Substitutions in an antibody Fv directed at PqqD

The target was the bacterial pyrroloquinoline quinone biosynthesis peptide chaperone PqqD.

Target sequence: MEISPVPNDGAAADPAATPRPTPPAVPPSGHPALSRHVRMRFDRTRERYVLLGPESVIVLNPTGADILGLCDGQRTVSDVAAELQGRYDRVVDDEVATFLARLVANRCVEIDDGP

Starting heavy (HC) and light (LC) chains, each numbered sequentially: VH: QVQLVQSGAEVKKPGSSVKVSCKASGYTISDHALHWVRQAPGQGLEWIGYINLKLDITEYNQKFKDKATITADESTNTAYMELSSLRSEDTAVYYCARLDRKGSYWGQGTLVTVSS VL: DIQMTQSPSTLSASVGDRVTITCSASSSVNLFHWYQQKPGKAPKLLIYTASNLQSGVPARFSGSGSGTEFTLTISSLQPDDFATYYCHQLYIFPYTFGQGTKVEVK

Backbone model:
């Protein structure tokens, strides 16, 4: 998967229709977690990690699975990016933030802004 | 109200195994990570590992990766930790705990005594 | 592994004393808690995220610090406060505890 096939994400963005609003930026100090009733699982049929919602399945690519595997509600967005920067040996701050913003907009991720 | 209730104390011989249960009530076990922590007699707290069912993750302290196996049964809302190849130094109180960023909930502890 | 080192290991104090316990991390930690434990009981969370008082914990407890240095303060020690105190980081696996500080009656 490219980073953000949320349920109907690419299909829901109709270029001929009203443009979708740009997702709000995610705060670096926020604590991302999967939304209620959303789970991440490895799907043996697809041979990919997926997000399972009540009525939807989103296929993740390896980078998306890596990001979401760190979204435990305990780590900040900055913490997730820093860990992946070490794994990938490159700066990923904007990529992580953009991916999470798309998932927040599609109600797959929630951000807790408390300390 | 969140509660974690653990199985009772165990006395085991060296070389055997034990499976400690941790039944959660007041929340769904798949919604929060569940940790296991041990405390040997007169000693401090030591983190063993955790399970996060929402993310499909089980992680272990390297010290315990060949000793402990953490599992869960969502249908009974119960987590388990199995300790294998028990030795006398495995004698400890074993806690399950939900360790959230803003709160914690602990089981009452399970004493596992390993003696010949 | 991040080593969490508490000081002192044992502290003798009287009711009414101001008690200070420190915890040093071997590298910077972004998620850090203080626990109290009494014999035969599970640990009880006192301070979450270094400085936030947990609901139901008396206001005489406070926490401060960030990065590698953290402090727990009891402004006026009460009889209920004689216990062992642990610092704990939940930032980098394995999630290590300090060795504990026993606060005992003088």
């Amino acid at each position: 998967m490219e980073i953000s096939p949320v349920p109907n994400d690419g299909a829901a963005a109709d270029p001929a229709a009203t443009p979708r609003p740009t997702p709000p930026a995610v705060p670096p100090s926020g604590h991302p977690a999967l939304s209620r009733h959303v789970r991440m699982r490895f799907d043996r049929t697809r041979e990919r990690y997926v997000l399972l919602g009540p009525e939807s399945v989103i296929v993740l690519n390896p980078t998306g699975a890596d990001i979401l595997g760190l979204c435990d509600g305990q780590r900040t967005v900055s913490d997730v990016a820093a860990e992946l920067q070490g794994r990938y040996d490159r700066v990923v701050d904007d990529e992580v933030a953009t991916f999470l913003a798309r998932l927040v907009a599609n109600r797959c991720v929630e951000i807790d802004d408390g300390p | 109200q969140v509660q974690l209730v653990q199985s009772g104390a165990e006395v085991k011989k060296p070389g055997s195994s034990v499976k400690v249960s941790c039944k959660a009530s007041g929340y769904t076990i798949s919604d929060h990570a569940l940790h296991w922590v041990r405390q040997a007699p007169g000693q401090g707290l030591e983190w063993i590992g955790y399970i996060n069912l929402k993310l499909d993750i089980t992680e272990y302290n390297q010290k315990f990766k060949d000793k402990a196996t953490i599992t869960a049964d969502e249908s009974t809302n119960t987590a388990y930790m199995e300790l294998s190849s028990l030795r006398s130094e495995d004698t400890a109180v074993y806690y399950c705990a939900r360790l959230d960023r803003k709160g914690s909930y602990w089981g009452q502890g399970t004493l596992v005594t390993v003696s010949s | 592994d991040i080593q969490m080192t508490q000081s002192p290991s044992t502290l003798s104090a009287s009711v009414g004393d101001r008690v200070t316990i420190t915890c040093s991390a071997s590298s910077s930690v972004n998620l850090f808690h203080w626990y109290q434990q009494k014999p035969g009981k599970a640990p009880k969370l006192l301070i979450y995220t270094a400085s936030n008082l947990q609901s139901g914990v008396p206001a005489r407890f406070s926490g401060s610090g960030s990065g590698t240095e953290f402090t727990l303060t009891i402004s006026s020690l009460q009889p209920d406060d004689f216990a062992t105190y642990y610092c704990h980081q939940l930032y980098i696996f394995p999630y290590t505890f300090g060795q504990g500080t026993k606060v005992e009656v003088k």

However plausible, the structures and binding effects described here were computed, not measured.

(1) The starting design served as the first reference. HC p.Lys54Gly removed a CDR-H2 side chain that lay against target Leu34 and hydrogen-bonded to the Ser35 backbone. With this substitution, the modelled complex seemed more loosely bound. Glycine kept the backbone bond to target Met40 and added one to Arg41, which apparently did not make up for the missing side chain. The reference stood.

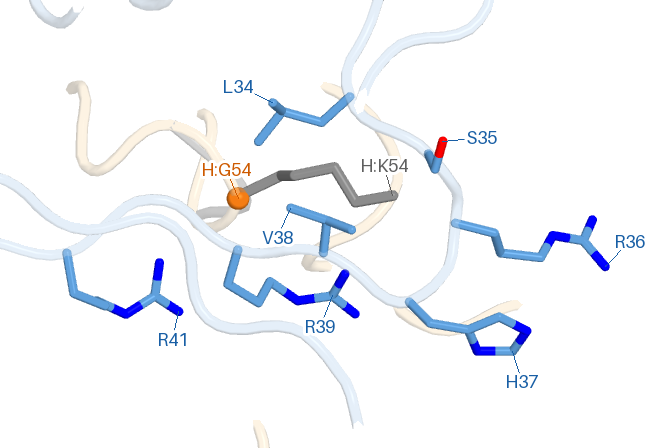
HC p.Lys54Gly near target Leu34, Ser35 and Arg41, with the old side chain gray, the new residue orange and target residues blue. The close-ups each come from a single predicted structure, whose polar contacts are dashed; the text goes by what most predictions agree on, which may be fewer bonds.

(2) HC p.Lys54Tyr + HC p.Leu99Ser replaced the same lysine and a CDR-H3 leucine whose backbone bonded to target Gln74. Predicted affinity was far lower than that of the reference, which was kept. Tyrosine rested on target Leu34 and Arg39 and bonded to the Asp72 backbone instead of Ser35, while serine made no lasting contact. Either substitution could have been responsible.

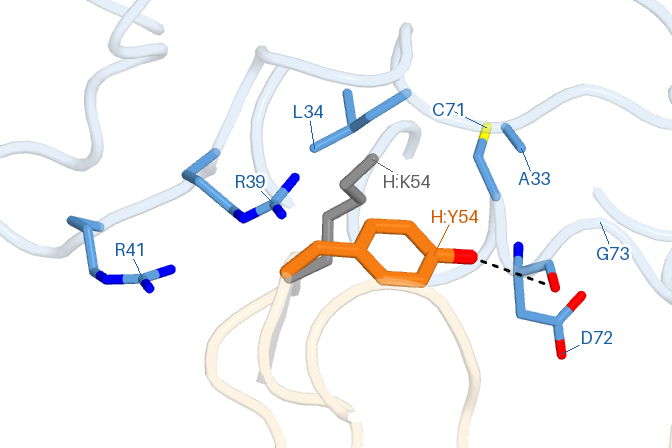
HC p.Lys54Tyr near target Leu34, Arg39 and Asp72.

(3) HC p.Asn52Ile + HC p.Leu53Gln altered adjacent CDR-H2 residues: the asparagine grazed target Asp72, and the leucine backbone bonded to target Arg41. The mutant was predicted to be a much weaker binder than the reference and was discarded. It could not be placed reliably on the target, so contacts offered no explanation.

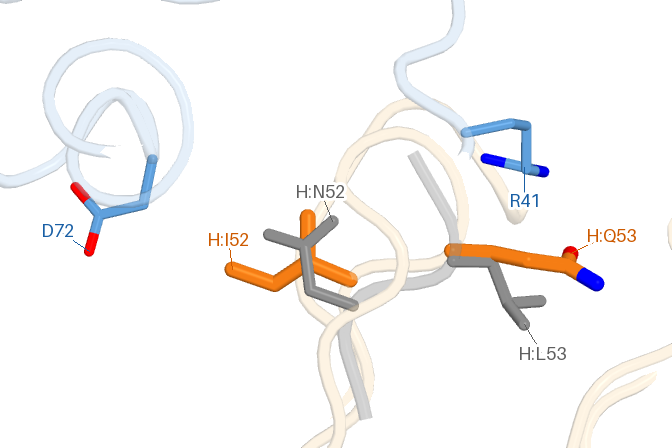
HC p.Asn52Ile + HC p.Leu53Gln near target Arg41 and Asp72.

(4) LC p.Asn30Asp changed a CDR-L1 amide that hydrogen-bonded to target Asp79. The computed complex appeared less tightly held, and asparagine was retained. Although similar in shape, aspartate placed a negative charge beside that of target Asp79, and repulsion probably replaced a favorable bond.

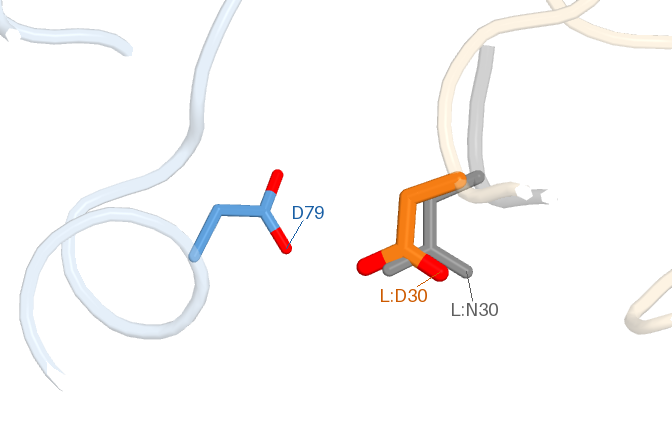
LC p.Asn30Asp beside target Asp79.

(5) LC p.Asn52Tyr + LC p.Ile92Leu changed residues in CDR-L2 and CDR-L3 that had no consistent target contact. This mutant was expected to be the stronger binder and became the reference. The tyrosine lay against target Pro115, the leucine brushed target Glu83, and LC Leu31 settled against target Gln74. Aromatic rings pair well with proline, making tyrosine a plausible contributor, although neither substitution was tested alone.

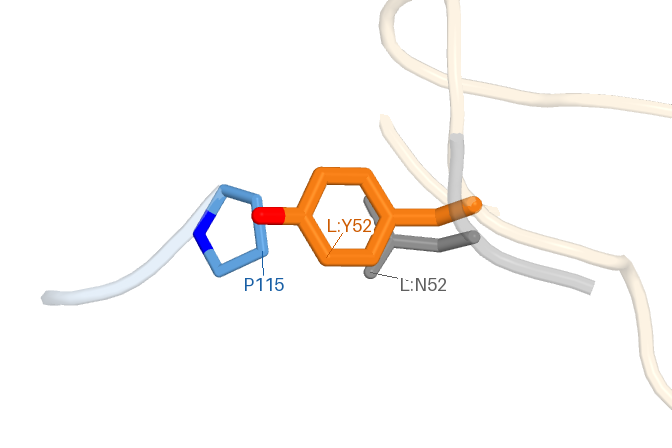
LC p.Asn52Tyr beside target Pro115.

(6) HC p.Asp100Glu lengthened a CDR-H3 side chain that scarcely reached target Gln74. Predicted affinity rose above that of the reference, and the substitution was carried forward. Glutamate fitted against target Gln74. Because the charge was unchanged, this closer fit was the likely benefit.

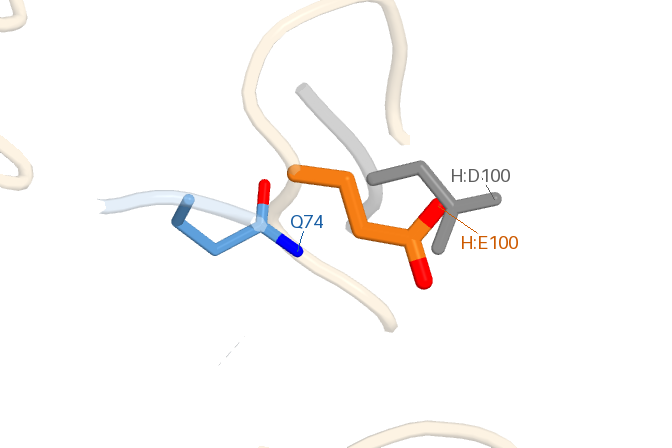
HC p.Asp100Glu beside target Gln74.

(7) HC p.Ile57Lys + LC p.Phe93Arg replaced a CDR-H2 isoleucine resting on target Gly69 and a CDR-L3 phenylalanine that skimmed target Arg75. The modelled complex seemed more tightly bound, and both substitutions entered the reference. Lysine kept the Gly69 contact, while arginine formed a salt bridge with target Glu83, despite the nearby positive charge of target Arg87. The backbones of LC Leu90 and Tyr91 also gained bonds to target Arg75. These polar contacts may have driven the gain, but the shares of the two substitutions were not separated.

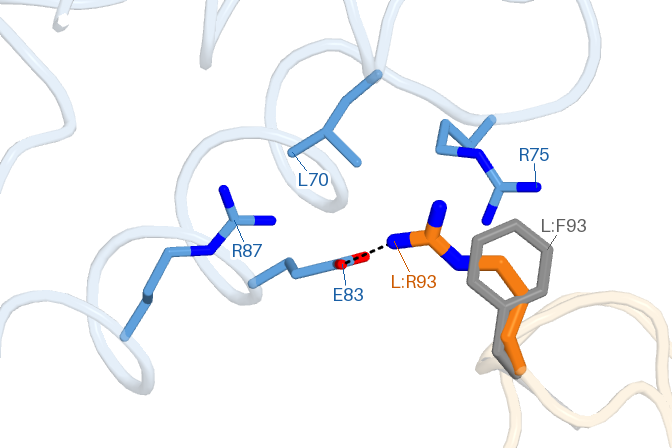
LC p.Phe93Arg near target Arg75, Glu83 and Arg87.

(8) HC p.Asn52Tyr + HC p.Leu55Gln changed the asparagine at the edge of target Asp72 and a CDR-H2 leucine nestled against target Leu34, Gly69 and Asp72. The mutant was predicted to be the weaker binder and was set aside. Tyrosine leaned on Asp72, and glutamine bonded to the target backbone at Leu68 and Cys71 but lost the Leu34 contact. The new bonds may not have repaid the lost nonpolar packing, though the bulky tyrosine could also have contributed.

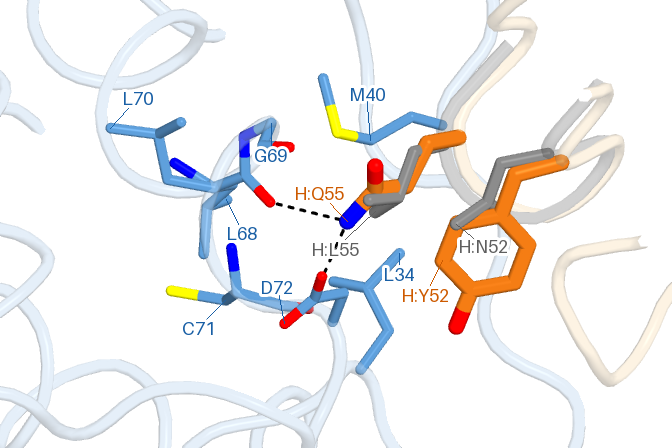
HC p.Asn52Tyr + HC p.Leu55Gln near target Leu34, Leu68, Gly69, Cys71 and Asp72.

(9) HC p.Arg101Thr + LC p.Leu90Pro altered both CDR3 loops. The arginine lay against target His31 and Gln74, formed a salt bridge with Asp112 and bonded to the Pro115 backbone; the leucine backbone bonded to target Arg75. Computed affinity fell far below that of the reference, which stood. Threonine bonded only to Gln74, and proline hardly met Arg75. Losing the reach and charge of arginine was probably costly, but proline may also have disturbed its own loop.

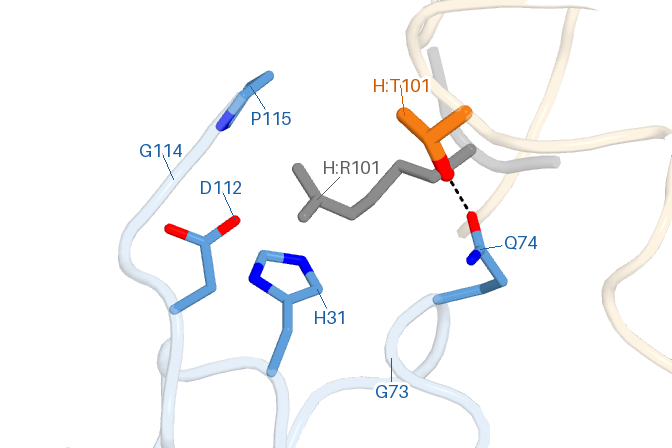
HC p.Arg101Thr near target His31, Gln74, Asp112 and Pro115.

(10) LC p.Asn30His + LC p.Leu31Asn replaced the CDR-L1 residues that bonded to target Asp79 and rested on target Gln74, respectively. The modelled complex seemed about as tightly bound as before, so the reference was unchanged. Histidine preserved the Asp79 hydrogen bond, and the new asparagine bonded to the Gln74 backbone, suggesting a roughly even exchange of contacts.

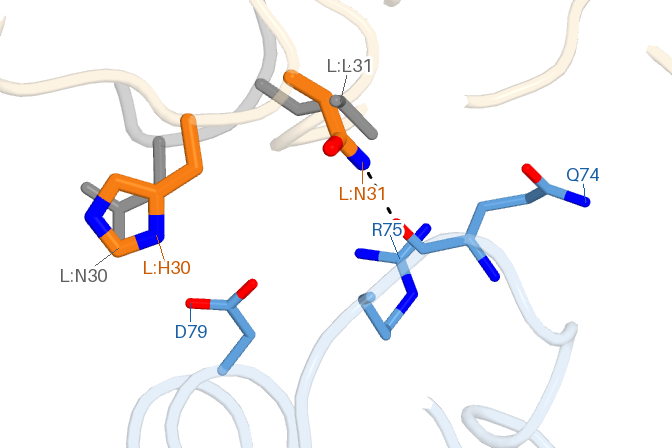
LC p.Asn30His + LC p.Leu31Asn near target Gln74, Arg75 and Asp79.

(11) HC p.Asp56Phe + HC p.Arg101Ser replaced a CDR-H2 aspartate, which touched target Arg41 and Tyr49 and bonded to the Phe42 backbone, and the arginine paired with target Asp112. The mutant was expected to bind much more weakly than the reference and was dropped. Phenylalanine met the same target residues as aspartate but without the hydrogen bond, and serine held only Gln74. The result again suggested a cost for shortening the arginine, without isolating it.

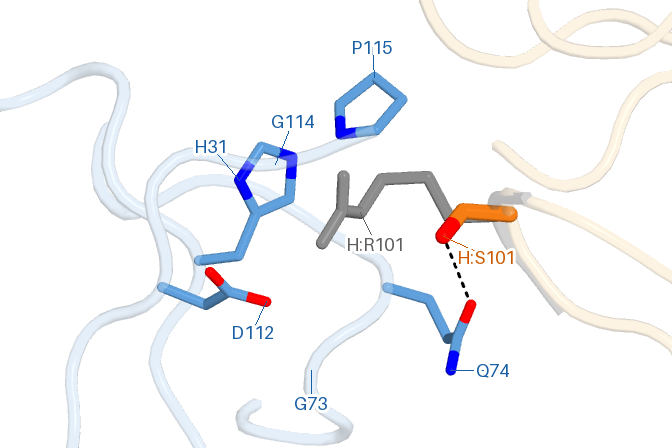
HC p.Arg101Ser near target His31, Gln74, Asp112 and Pro115.

(12) HC p.Glu100Ser + HC p.Arg101Gln exchanged the glutamate lying on target Gln74 and the arginine spanning target His31, Gln74, Asp112 and Pro115 for neutral residues. Predicted affinity was far lower, and the reference was retained. No dependable binding arrangement emerged, so the loss could not be traced to particular contacts.

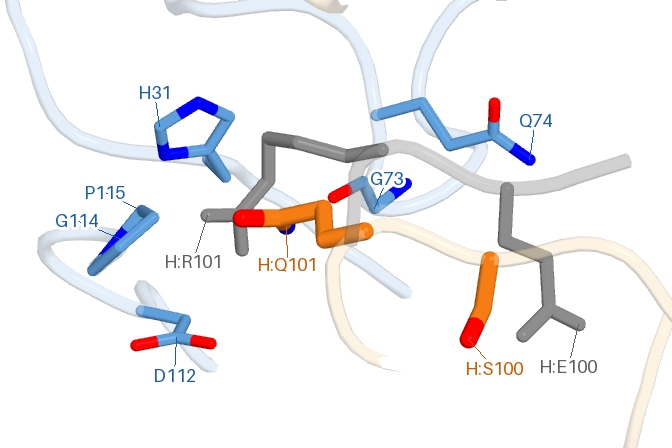
HC p.Glu100Ser + HC p.Arg101Gln near target His31, Gln74, Asp112 and Pro115.

(13) HC p.Ser30Trp enlarged a CDR-H1 residue that only brushed target Arg39. The computed complex appeared about as firmly held as the reference, and serine stayed. Tryptophan lay against Arg39, but this added contact apparently brought no net benefit.

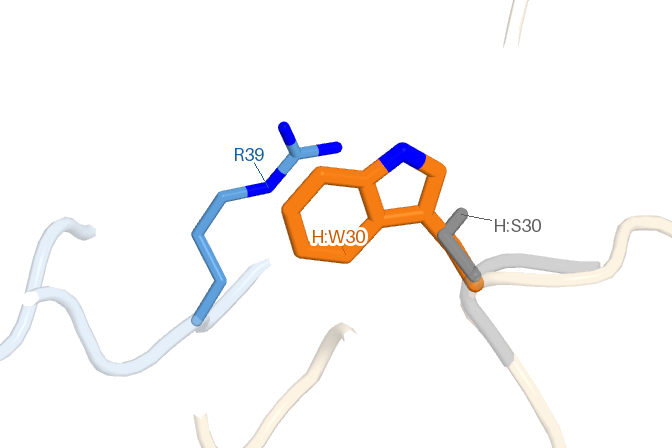
HC p.Ser30Trp beside target Arg39.

(14) HC p.Glu100Asp + LC p.Arg93Tyr changed the glutamate against target Gln74 and the arginine paired with target Glu83. The mutant was predicted to be the weaker binder and was not adopted. Aspartate made only marginal contact with Gln74, while tyrosine grazed target Arg75 and offered no salt bridge. Both losses may have mattered, consistent with mutants 6 and 7.

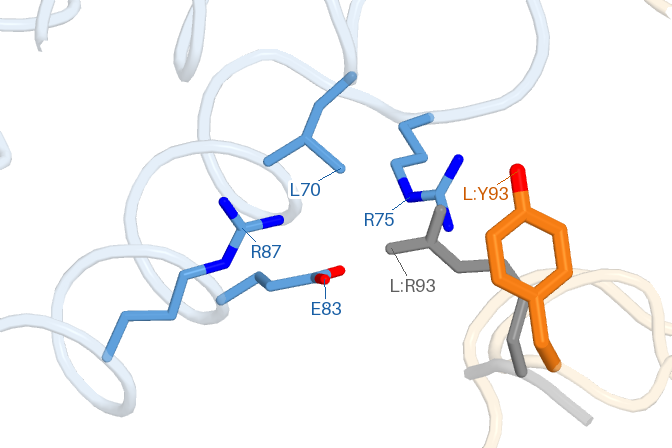
LC p.Arg93Tyr near target Arg75, Glu83 and Arg87.

(15) HC p.Glu100Asn put a neutral amide in place of the glutamate resting on target Gln74. Predicted affinity was similar to that of the reference, which kept glutamate. Asparagine also fitted against Gln74, suggesting that this contact mattered more than negative charge or length alone.

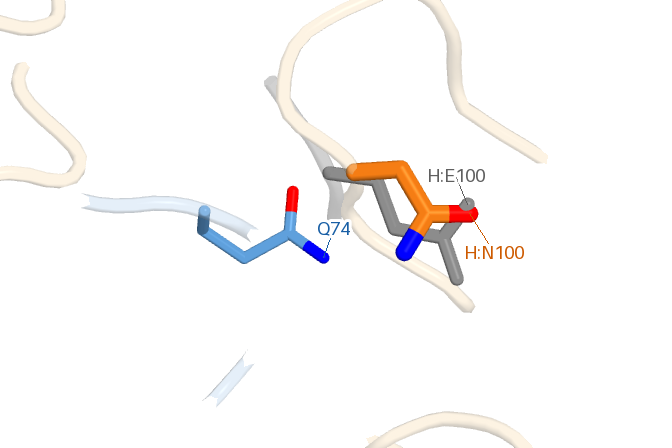
HC p.Glu100Asn beside target Gln74.

(16) HC p.Leu55Phe + LC p.Tyr95Trp enlarged the leucine touching target Leu34, Gly69 and Asp72 and a CDR-L3 tyrosine that hydrogen-bonded to target Arg75. The modelled complex seemed more loosely bound, and the reference stood. Phenylalanine traded target Asp72 for Met40, tryptophan made no lasting contact, and HC Lys54 and Asp56 lost bonds to the target backbone at Arg36 and Phe42. Extra bulk at either site may have spoiled the fit.

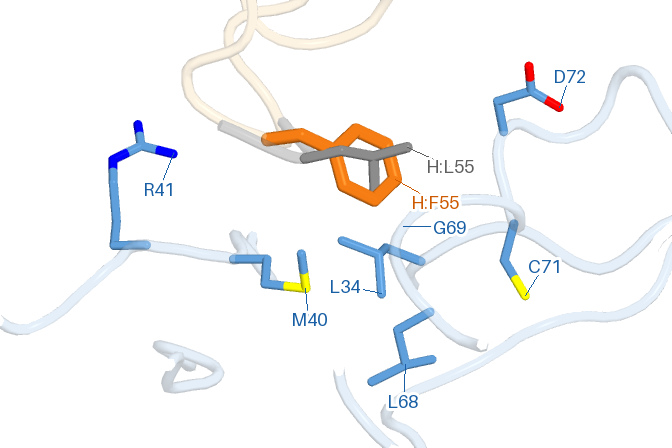
HC p.Leu55Phe near target Leu34, Met40, Gly69 and Asp72.

The best design overall was mutant 7, which carried HC p.Ile57Lys + HC p.Asp100Glu + LC p.Asn52Tyr + LC p.Ile92Leu + LC p.Phe93Arg and was predicted to bind far more strongly than the starting design.

Final sequences: VH: QVQLVQSGAEVKKPGSSVKVSCKASGYTISDHALHWVRQAPGQGLEWIGYINLKLDKTEYNQKFKDKATITADESTNTAYMELSSLRSEDTAVYYCARLERKGSYWGQGTLVTVSS VL: DIQMTQSPSTLSASVGDRVTITCSASSSVNLFHWYQQKPGKAPKLLIYTASYLQSGVPARFSGSGSGTEFTLTISSLQPDDFATYYCHQLYLRPYTFGQGTKVEVK

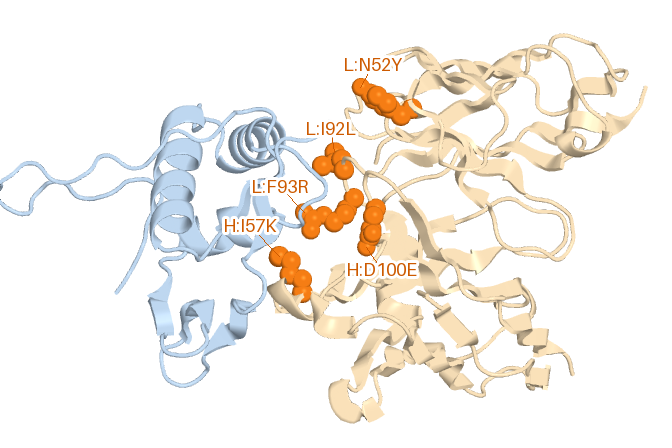
The final complex, with the target pale blue, the binder pale orange and side chains that differ from the start as orange spheres.

The predictions favored an interface carried by CDR-H2 and CDR-H3. At HC 54 they preferred lysine, which lay on target Leu34 and bonded to the backbone of the adjoining loop. At HC 101 they preferred arginine, long enough to span target His31, Gln74 and Pro115 and charged to pair with Asp112. Every mutant lacking it fared far worse, although each carried a second substitution. HC 100 was best filled by a residue that fitted against target Gln74, either glutamate or asparagine. Paired substitutions also supported keeping a medium-sized nonpolar leucine at HC 55 and a hydrogen-bonding aspartate at HC 56.

On the light chain, the predictions favored a hydrogen-bond donor, asparagine or histidine, at LC 30 facing target Asp79. With less certainty, since these positions changed only in pairs, they favored an aromatic ring at LC 52 against target Pro115, arginine at LC 93 opposite target Glu83, and tyrosine at LC 95 for target Arg75. They argued against aspartate at LC 30 or HC 100, glycine at HC 54 and shorter neutral residues at HC 101. Added bulk at HC 52, 54, 55 or 56 appeared only in double mutants predicted to bind more weakly.